The surface this binder covers is a mostly helical patch of hydrophobic side chains, bordered by lysines, on an FAD/FMN-containing dehydrogenase from Campylobacterales. The 77-residue minibinder meets it with two helices and the long loop between them.

Target sequence: MKKYLLAALVLSVTLFADIKVGDAFPKITLQDQFGKAHMLSRQDRLILMAFEKDVSIGLSDYLKNKGNTFLSQYHARFISDISSMPSFITSMFALPKMRKYPFPLLLIRDDSGKIFDRREGKITVYTLKNFKVSSVKFLTVKDLDAIFRRP

Starting binder: ERERERERERRRERIEAELMRIFFEKLREYARRKGRPFPFPSPEEPPPPFLPILDDDDDDLMDALFDFLMDAAERLQ

The predicted pose of the binder on its target:
Amino acid sequence: MKKYLLAALVLSVTLFADIKVGDAFPKITLQDQFGKAHMLSRQDRLILMAFEKDVSIGLSDYLKNKGNTFLSQYHARFISDISSMPSFITSMFALPKMRKYPFPLLLIRDDSGKIFDRREGKITVYTLKNFKVSSVKFLTVKDLDAIFRRP
Amino acid sequence: ERERERERERRRERIEAELMRIFFEKLREYARRKGRPFPFPSPEEPPPPFLPILDDDDDDLMDALFDFLMDAAERLQ
Repeated sequence: MKKYLLAALVLSVTLFADIKVGDAFPKITLQDQFGKAHMLSRQDRLILMAFEKDVSIGLSDYLKNKGNTFLSQYHARFISDISSMPSFITSMFALPKMRKYPFPLLLIRDDSGKIFDRREGKITVYTLKNFKVSSVKFLTVKDLDAIFRRP
Repeated sequence: ERERERERERRRERIEAELMRIFFEKLREYARRKGRPFPFPSPEEPPPPFLPILDDDDDDLMDALFDFLMDAAERLQ
């Protein structure tokens, strides 16, 4: 009885997110791992977001064998929030590793990523219609084949 | 307000410097064990963007250092 109450309290921690179903997705421009700017647009249908190193690496590993046009074929963007990563680690480890992937990986380096919803260990997947959020899901790599159906 | 912001920035800088020191120590240890030359910059200078001791065959080492330094960063905060 008391043990379950303590576990329930630990599990009830939630983050506030400003982006909900029905909201317009923010118009943002992000640099990729090579410093090239990418602007989100009304053509984007899937936004895949990682907020943790292991989640970002897992998603990257899934995508690396799909070819360099896979994301664009599905009108999808991969965004990784690395704002919590110390600058030294970013420059010496994360960016060199990301430059080996065959797809653009868009990077949030500041605190602008706080508005996006997230769950520990999960990829946040926003589905968009005309740049408005139609769904928000929290998936693992195992779930990705199901969302990458025919365009 | 501004002094609190400067204190947070100084703390971040100290964490960054400690991580750099740890990285160079591990890199020196690795270079010694492999018998490779290591033109290390001083502990106070950033490492060069292209370290001559590391190549594509060292990807497992770099991944291990990445994980190790991320863990160290979390503990230093």

Every structure and binding outcome here is computed, not measured. Each design applies swaps to the best design so far, and they carry forward only if predicted binding improves. Swapped residues always belong to the binder, and the partners they touch belong to the target.

## Design 1: R4 and F40

Neither R4, in the first helix, nor F40, in the loop, keeps contact with the target. If the binder acquires R4→G + F40→E, which way does binding move?

Result: Upward, most likely, and both swaps stay. The new residues make no lasting contact either, so the interface doesn't explain the gain.

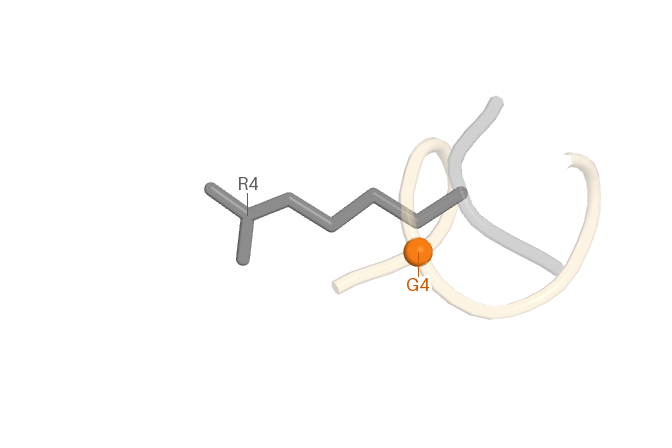
R4→G, with no target residue near enough to draw; close-ups show old side chains in gray, new ones in orange and target residues in blue. Each close-up shows one of several predicted models, with close polar atoms joined by dashes; only those that persist from model to model count as bonds in the text.

## Design 2: M62 and A73

In the second helix, M62 rests on the target's F93 and A73 on its P86. True or false: M62→R + A73→H weakens binding.

Result: False, predicted binding strengthens, and both carry forward. R62 hydrogen-bonds to the backbone of the target's M92, while H73 stays on P86. The binder's L19 picks up F88, though its E16 loses hydrogen bonds to the target's backbone. Arginine's long reach to a polar partner may help, but neither swap is tested alone.

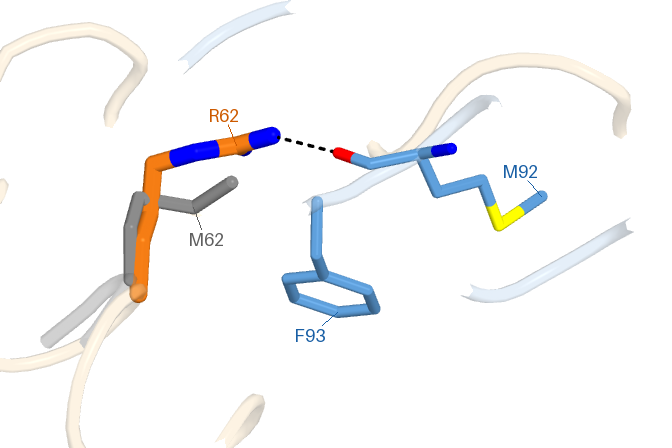
M62→R beside the target's M92 and F93.

## Design 3: S42 and D59

S42, in the loop, has no regular partner, while D59 forms a salt bridge with the target's K100. Does S42→T + D59→E improve binding?

Result: No, the prediction is roughly neutral. E59 keeps the bridge and also leans on K100, suggesting that the flexible lysine accommodates either acid.

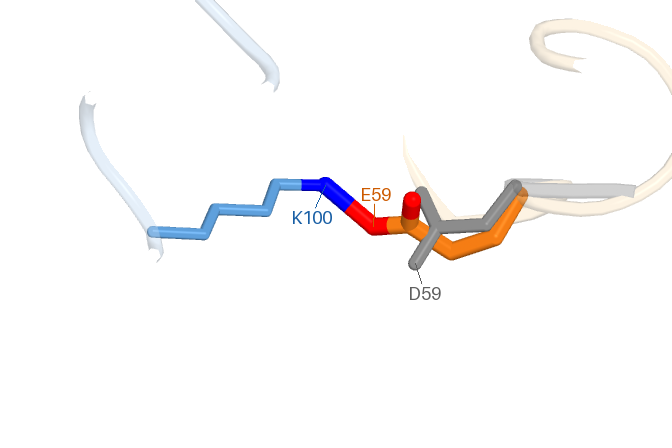
D59→E beside the target's K100.

## Design 4: P39, P47 and L65

Loop residues P39 and P47 currently hold no target contact, and L65, in the second helix, touches the target's F93. What does P39→D + P47→A + L65→F do to complex formation?

Result: It is predicted to be favoured, and all three swaps join the best design so far. Of the new residues only F65 engages the target, still at F93. Elsewhere, the binder's L19 gains contact with I89 and its D56 makes a backbone hydrogen bond to K100. Packing between aromatic rings is a plausible cause, though removing the prolines may also let the loop settle differently.

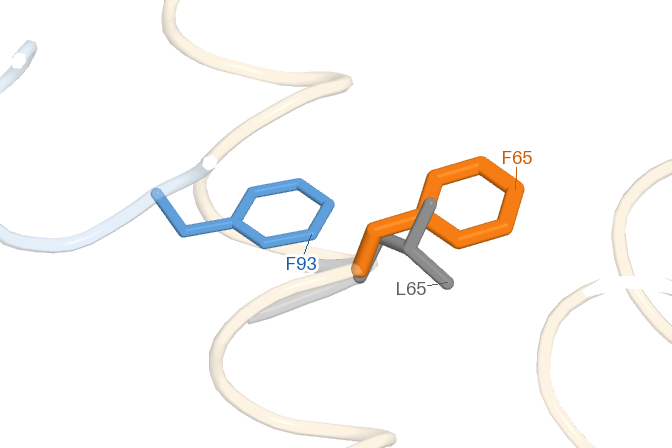
L65→F beside the target's F93.

## Design 5: D56 and F66

D56 hydrogen-bonds to K100 from the loop, and F66, in the second helix, nestles among the target's K53, M85, I89, F93, A94 and K97. Is D56→S + F66→L harmful or helpful?

Result: Harmful, by prediction. L66 reaches only K53 and F93, and S56 just grazes K100. Leucine is hydrophobic but probably too small for this hollow, and the loosened loop contact may add to the cost.

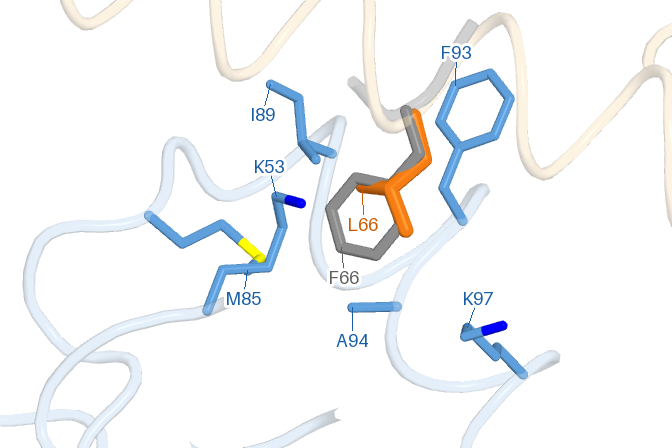
F66→L among the target's K53, M85, I89, F93, A94 and K97.

## Design 6: F66 and L69

One turn along from F66 and its hollow, L69 lies against the target's I89 and F93. With F66→Y + L69→F, which way would binding go?

Result: Sharply downward, most likely. No reliable bound arrangement emerges, so there are no contacts to read. Burying tyrosine's hydroxyl could be costly, as could crowding in another ring.

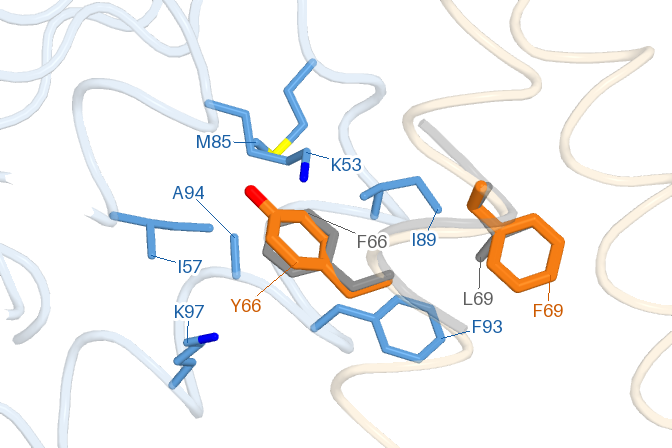
F66→Y + L69→F with target residues including M85, I89 and F93.

## Design 7: L19 and D67

L19, in the first helix, covers the target's P86, F88 and I89, while D67 pairs with its K53. True or false: L19→N + D67→S makes a weaker binder.

Result: True, far weaker in the prediction, with no dependable placement on the target. Putting an amide on a greasy surface while removing a salt bridge probably undermines both helices' hold.

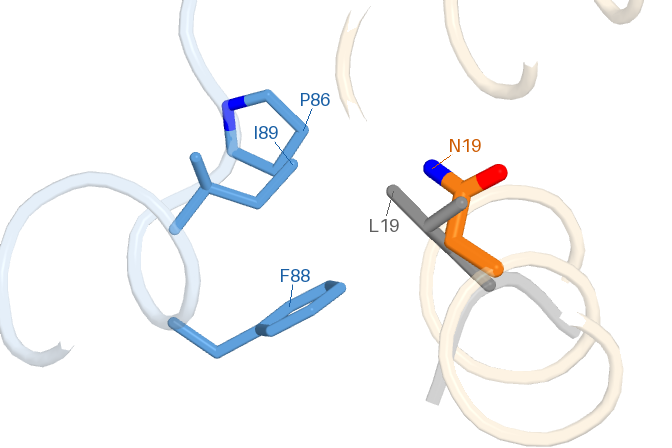
L19→N beside the target's P86, F88 and I89.

## Design 8: F23 and F66

F23, in the first helix, presses on the target's F88, M92 and F93, and F66 fills the hollow. Does F23→L + F66→W improve binding?

Result: No, it is computed to be about even, so neither swap stays. W66 gains the target's I57 but loses I89, and L23 lets go of M92. Around them, the binder's M20 picks up M92 and its L51 picks up F93, while L19 leaves P86 and I89. The hollow seems to accept a larger ring, with gains and losses perhaps cancelling.

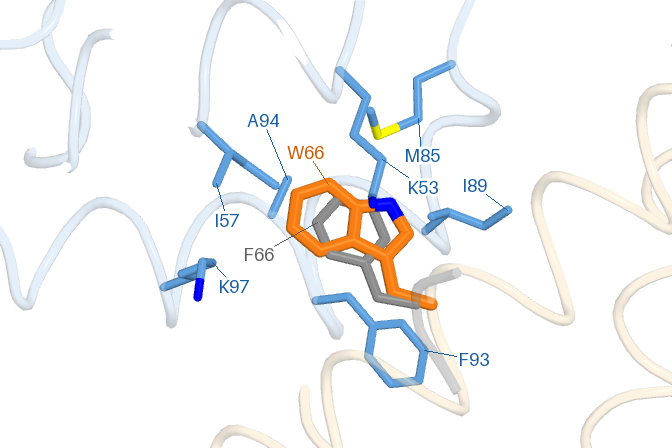
F66→W with target residues including I57, M85, I89 and F93.

## Design 9: E1 and E74

E1 and E74 lie at opposite ends of the binder, neither with a steady target partner. How does E1→P + E74→K affect complex formation?

Result: It is predicted to be unaffected. P1 and K74 don't engage the target either, which probably explains why changing the charge matters so little.

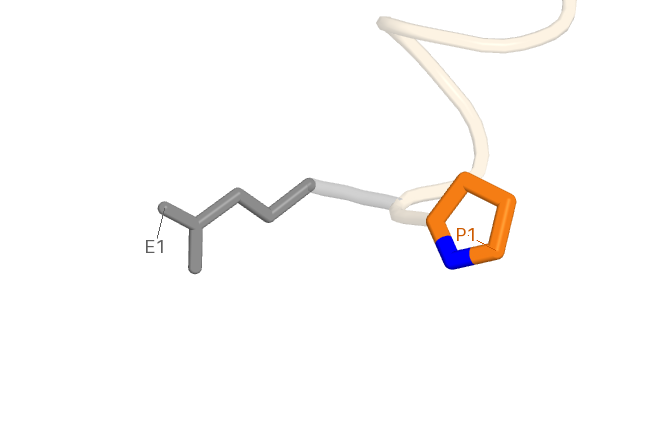
E1→P, with the old binder laid onto the new pose and no target residue close enough to show.

## Design 10: F23 and R62

F23 spans the target's F88, M92 and F93, and R62 bonds to the backbone of M92. Is F23→I + R62→V harmful or helpful?

Result: Very harmful, the prediction says. I23 and V62 each touch only F93, and the binder's L19 and D56 lose contacts too. These short, branched side chains seem unable to match the ring's breadth or the arginine's hydrogen bond.

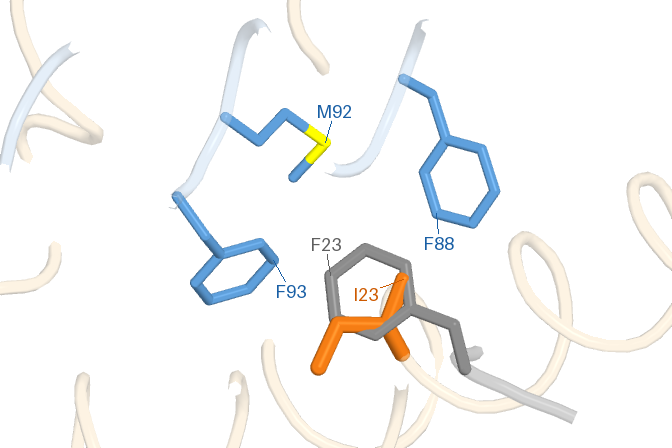
F23→I beside the target's F88, M92 and F93.

## Design 11: F66 and H73

F66 occupies the hollow, and H73 sits on the target's P86. If the best design so far takes on F66→D + H73→Y, where does binding move?

Result: Downward, most likely. D66 forms a salt bridge with the target's K53 and still touches F93, while Y73 stays on P86. The new charge pair apparently can't repay the lost hydrophobic packing.

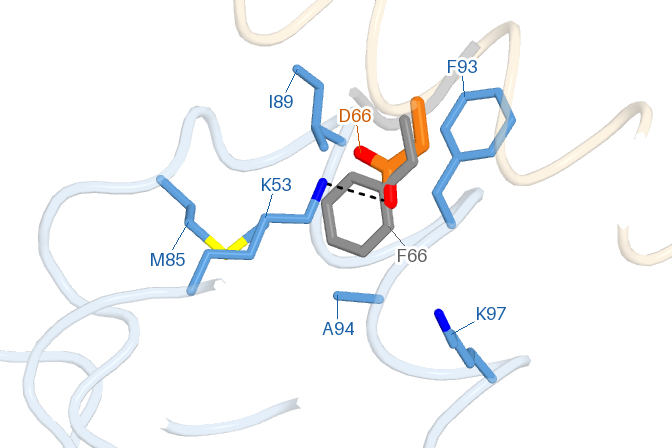
F66→D with target residues including K53, F93 and K97.

## Design 12: L19 and P48

L19 touches the target's P86, F88 and I89, and P48, in the loop, rests on its S91 and M92. True or false: L19→V + P48→H weakens binding.

Result: False; predicted binding barely shifts. V19 keeps only F88, and H48 has no lasting partner. The lost contacts appear dispensable, and valine, unlike the earlier asparagine, keeps position 19 hydrophobic.

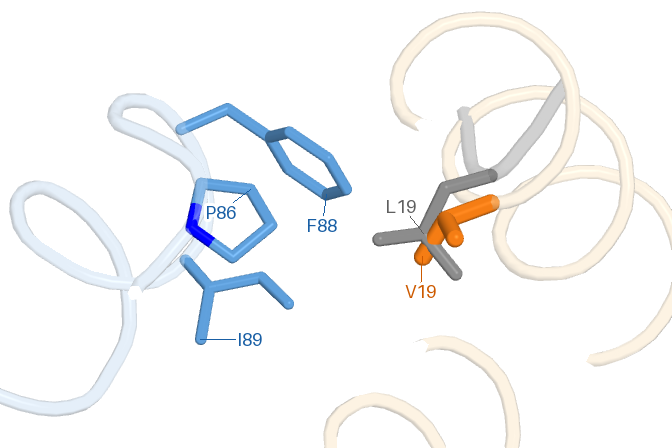
L19→V beside the target's P86, F88 and I89.

## Design 13: F23 and F66

F23 and F66 meet the target's F93 and its neighbours from different helices. Does F23→K + F66→Y improve binding?

Result: No, predicted binding is much worse, and the binder's position becomes uncertain. A charge against hydrophobic residues is a likely liability. Tyrosine is again suspect, though it is never tested alone.

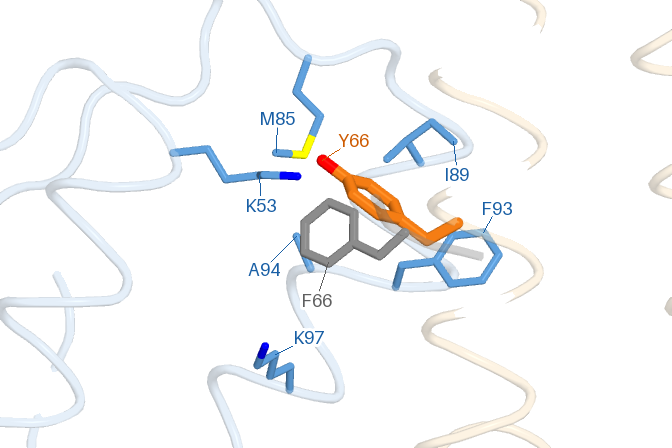
F66→Y with target residues including K53, M85 and F93.

## Design 14: E16, F23 and Y30

Along the first helix, E16 touches the target's P86, F23 covers F88, M92 and F93, and Y30 has no steady partner. What does E16→D + F23→L + Y30→R do to complex formation?

Result: It is predicted to be disfavoured. D16 only brushes P86 and F88, and L23 retains just F93. Shorter side chains probably loosen this helix's fit.

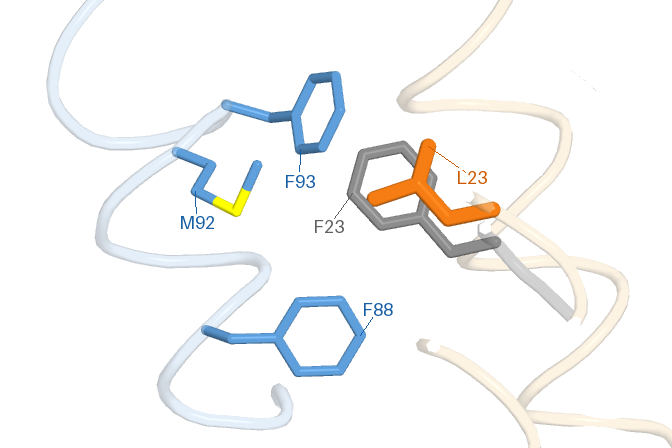
F23→L beside the target's F88, M92 and F93.

## Design 15: F23, P48 and D59

F23 and P48 both touch the target's M92 and nearby residues, while D59 pairs with K100. Is F23→L + P48→Y + D59→P harmful or helpful?

Result: Harmful, as modelled. L23 loses F88, Y48 holds only M92, and both the salt bridge and the binder's D56 hydrogen bond to K100 disappear. Thinner packing and the release of that lysine could each contribute.

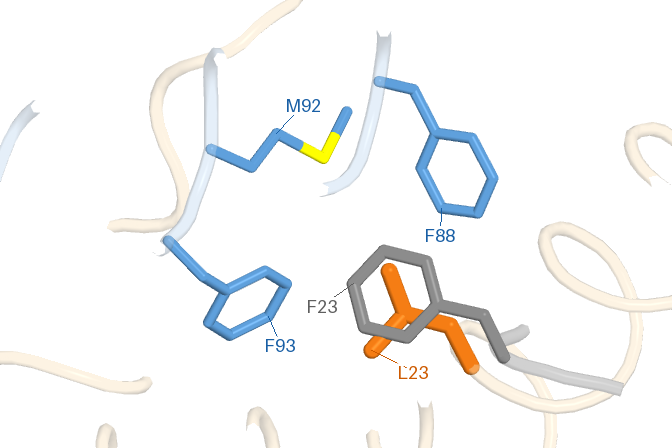
F23→L against the target's F88, M92 and F93.

## Design 16: F23, F65 and F66

The binder's F23, F65 and F66 all gather around the target's F93. Given F23→V + F65→I + F66→E, which way would binding move?

Result: Far downward, most likely, with no trustworthy structure for the complex. Removing these rings and aiming an acid at the hollow presumably dismantles the interface's hydrophobic centre.

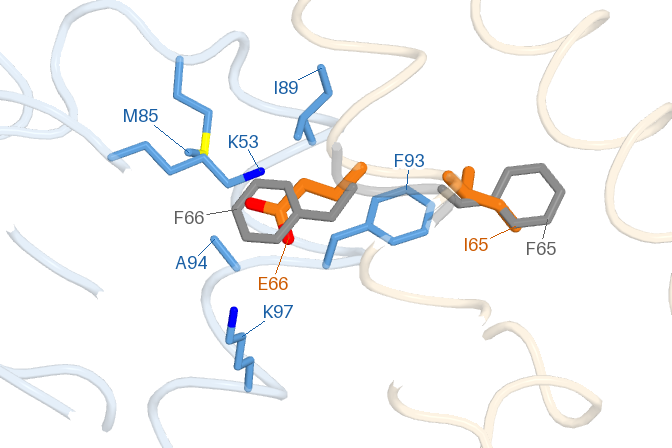
F65→I + F66→E with target residues including I89, F93 and K97.

## Design 17: F23 and L69

F23 lies on the target's F88, M92 and F93, and L69 on its I89 and F93. True or false: F23→L + L69→F makes a weaker binder.

Result: True, and the predicted loss is large. Both positions keep their partners, and F69 even adds F88, but the binder's L19 loses P86 and I89 and its L54 loses F93. The bulkier residue at 69 may prop its neighbours away from the target.

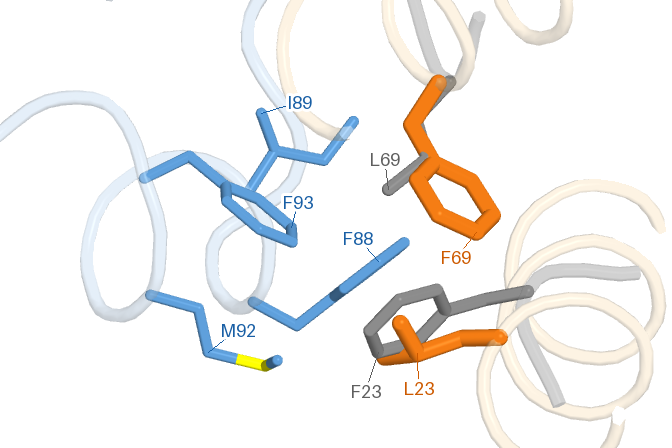
F23→L + L69→F beside the target's F88, I89, M92 and F93.

## Design 18: L19, R62 and L69

L19 and L69 both touch the target around I89, and R62 bonds to the backbone of its M92. Does L19→Y + R62→Y + L69→A improve binding?

Result: No, it is expected to be far worse, and no convincing docked arrangement appears. Crowding at 19, a lost hydrogen bond at 62 and a cavity at 69 are all possible causes.

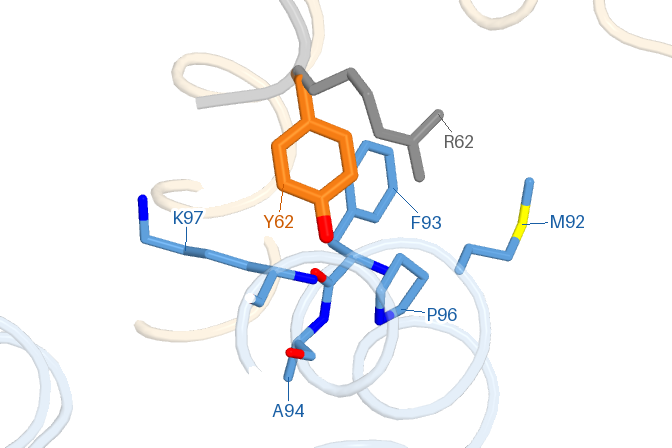
R62→Y, laid onto the earlier design's pose, beside the target's M92, F93, A94, P96 and K97.

## Design 19: L51 and F66

L51 reaches from the loop to the target's M92, and F66 sits in the hollow. Is L51→M + F66→K harmful or helpful?

Result: Strongly harmful, by prediction. K66 touches only F93, M51 loses hold of the target, and the binder's M70 shifts from K53 and M85 to P86. Lysine probably fills the hollow poorly and is repelled by the target's K53 and K97.

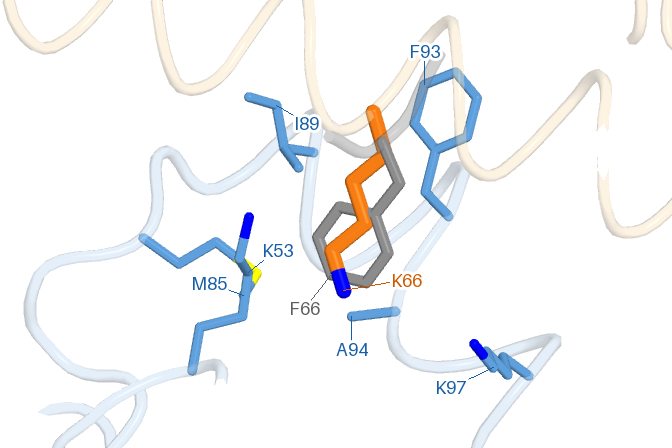
F66→K among the target's K53, M85, I89, F93, A94 and K97.

## What this target wants

The best overall is design 4, predicted to bind far better than the start. It carries R4→G + P39→D + F40→E + P47→A + M62→R + L65→F + A73→H.

Final binder: EREGERERERRRERIEAELMRIFFEKLREYARRKGRPFDEPSPEEPAPPFLPILDDDDDDLRDAFFDFLMDAHERLQ

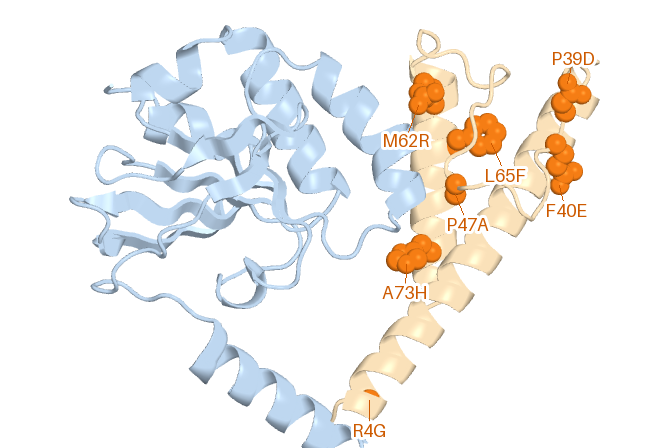
The final complex, with the target in pale blue, the binder in pale orange and side chains that differ from the start as orange spheres.

The predictions favour aromatic rings around the target's F93, with phenylalanine at binder positions 23, 65 and 66. Position 66 seems to need a large hydrophobic ring: a design with tryptophan holds level, while those with leucine, tyrosine or a charge fall back. Replacing F23 accompanies a loss except when leucine is paired with W66. Beside these rings, the favoured choices are leucine at 69 and a modest hydrophobic residue, leucine or valine, at 19.

Around the rim, the predictions favour arginine at 62, reaching the backbone of the target's M92, and the best design keeps acids at 59, 63 and 67 facing the target's K100, K97 and K53. Because swaps always come in groups, these preferences are inferences. They argue against shrinking the central rings, resizing position 69, stripping the rim of its acids, or putting polar and charged groups into the hydrophobic centre.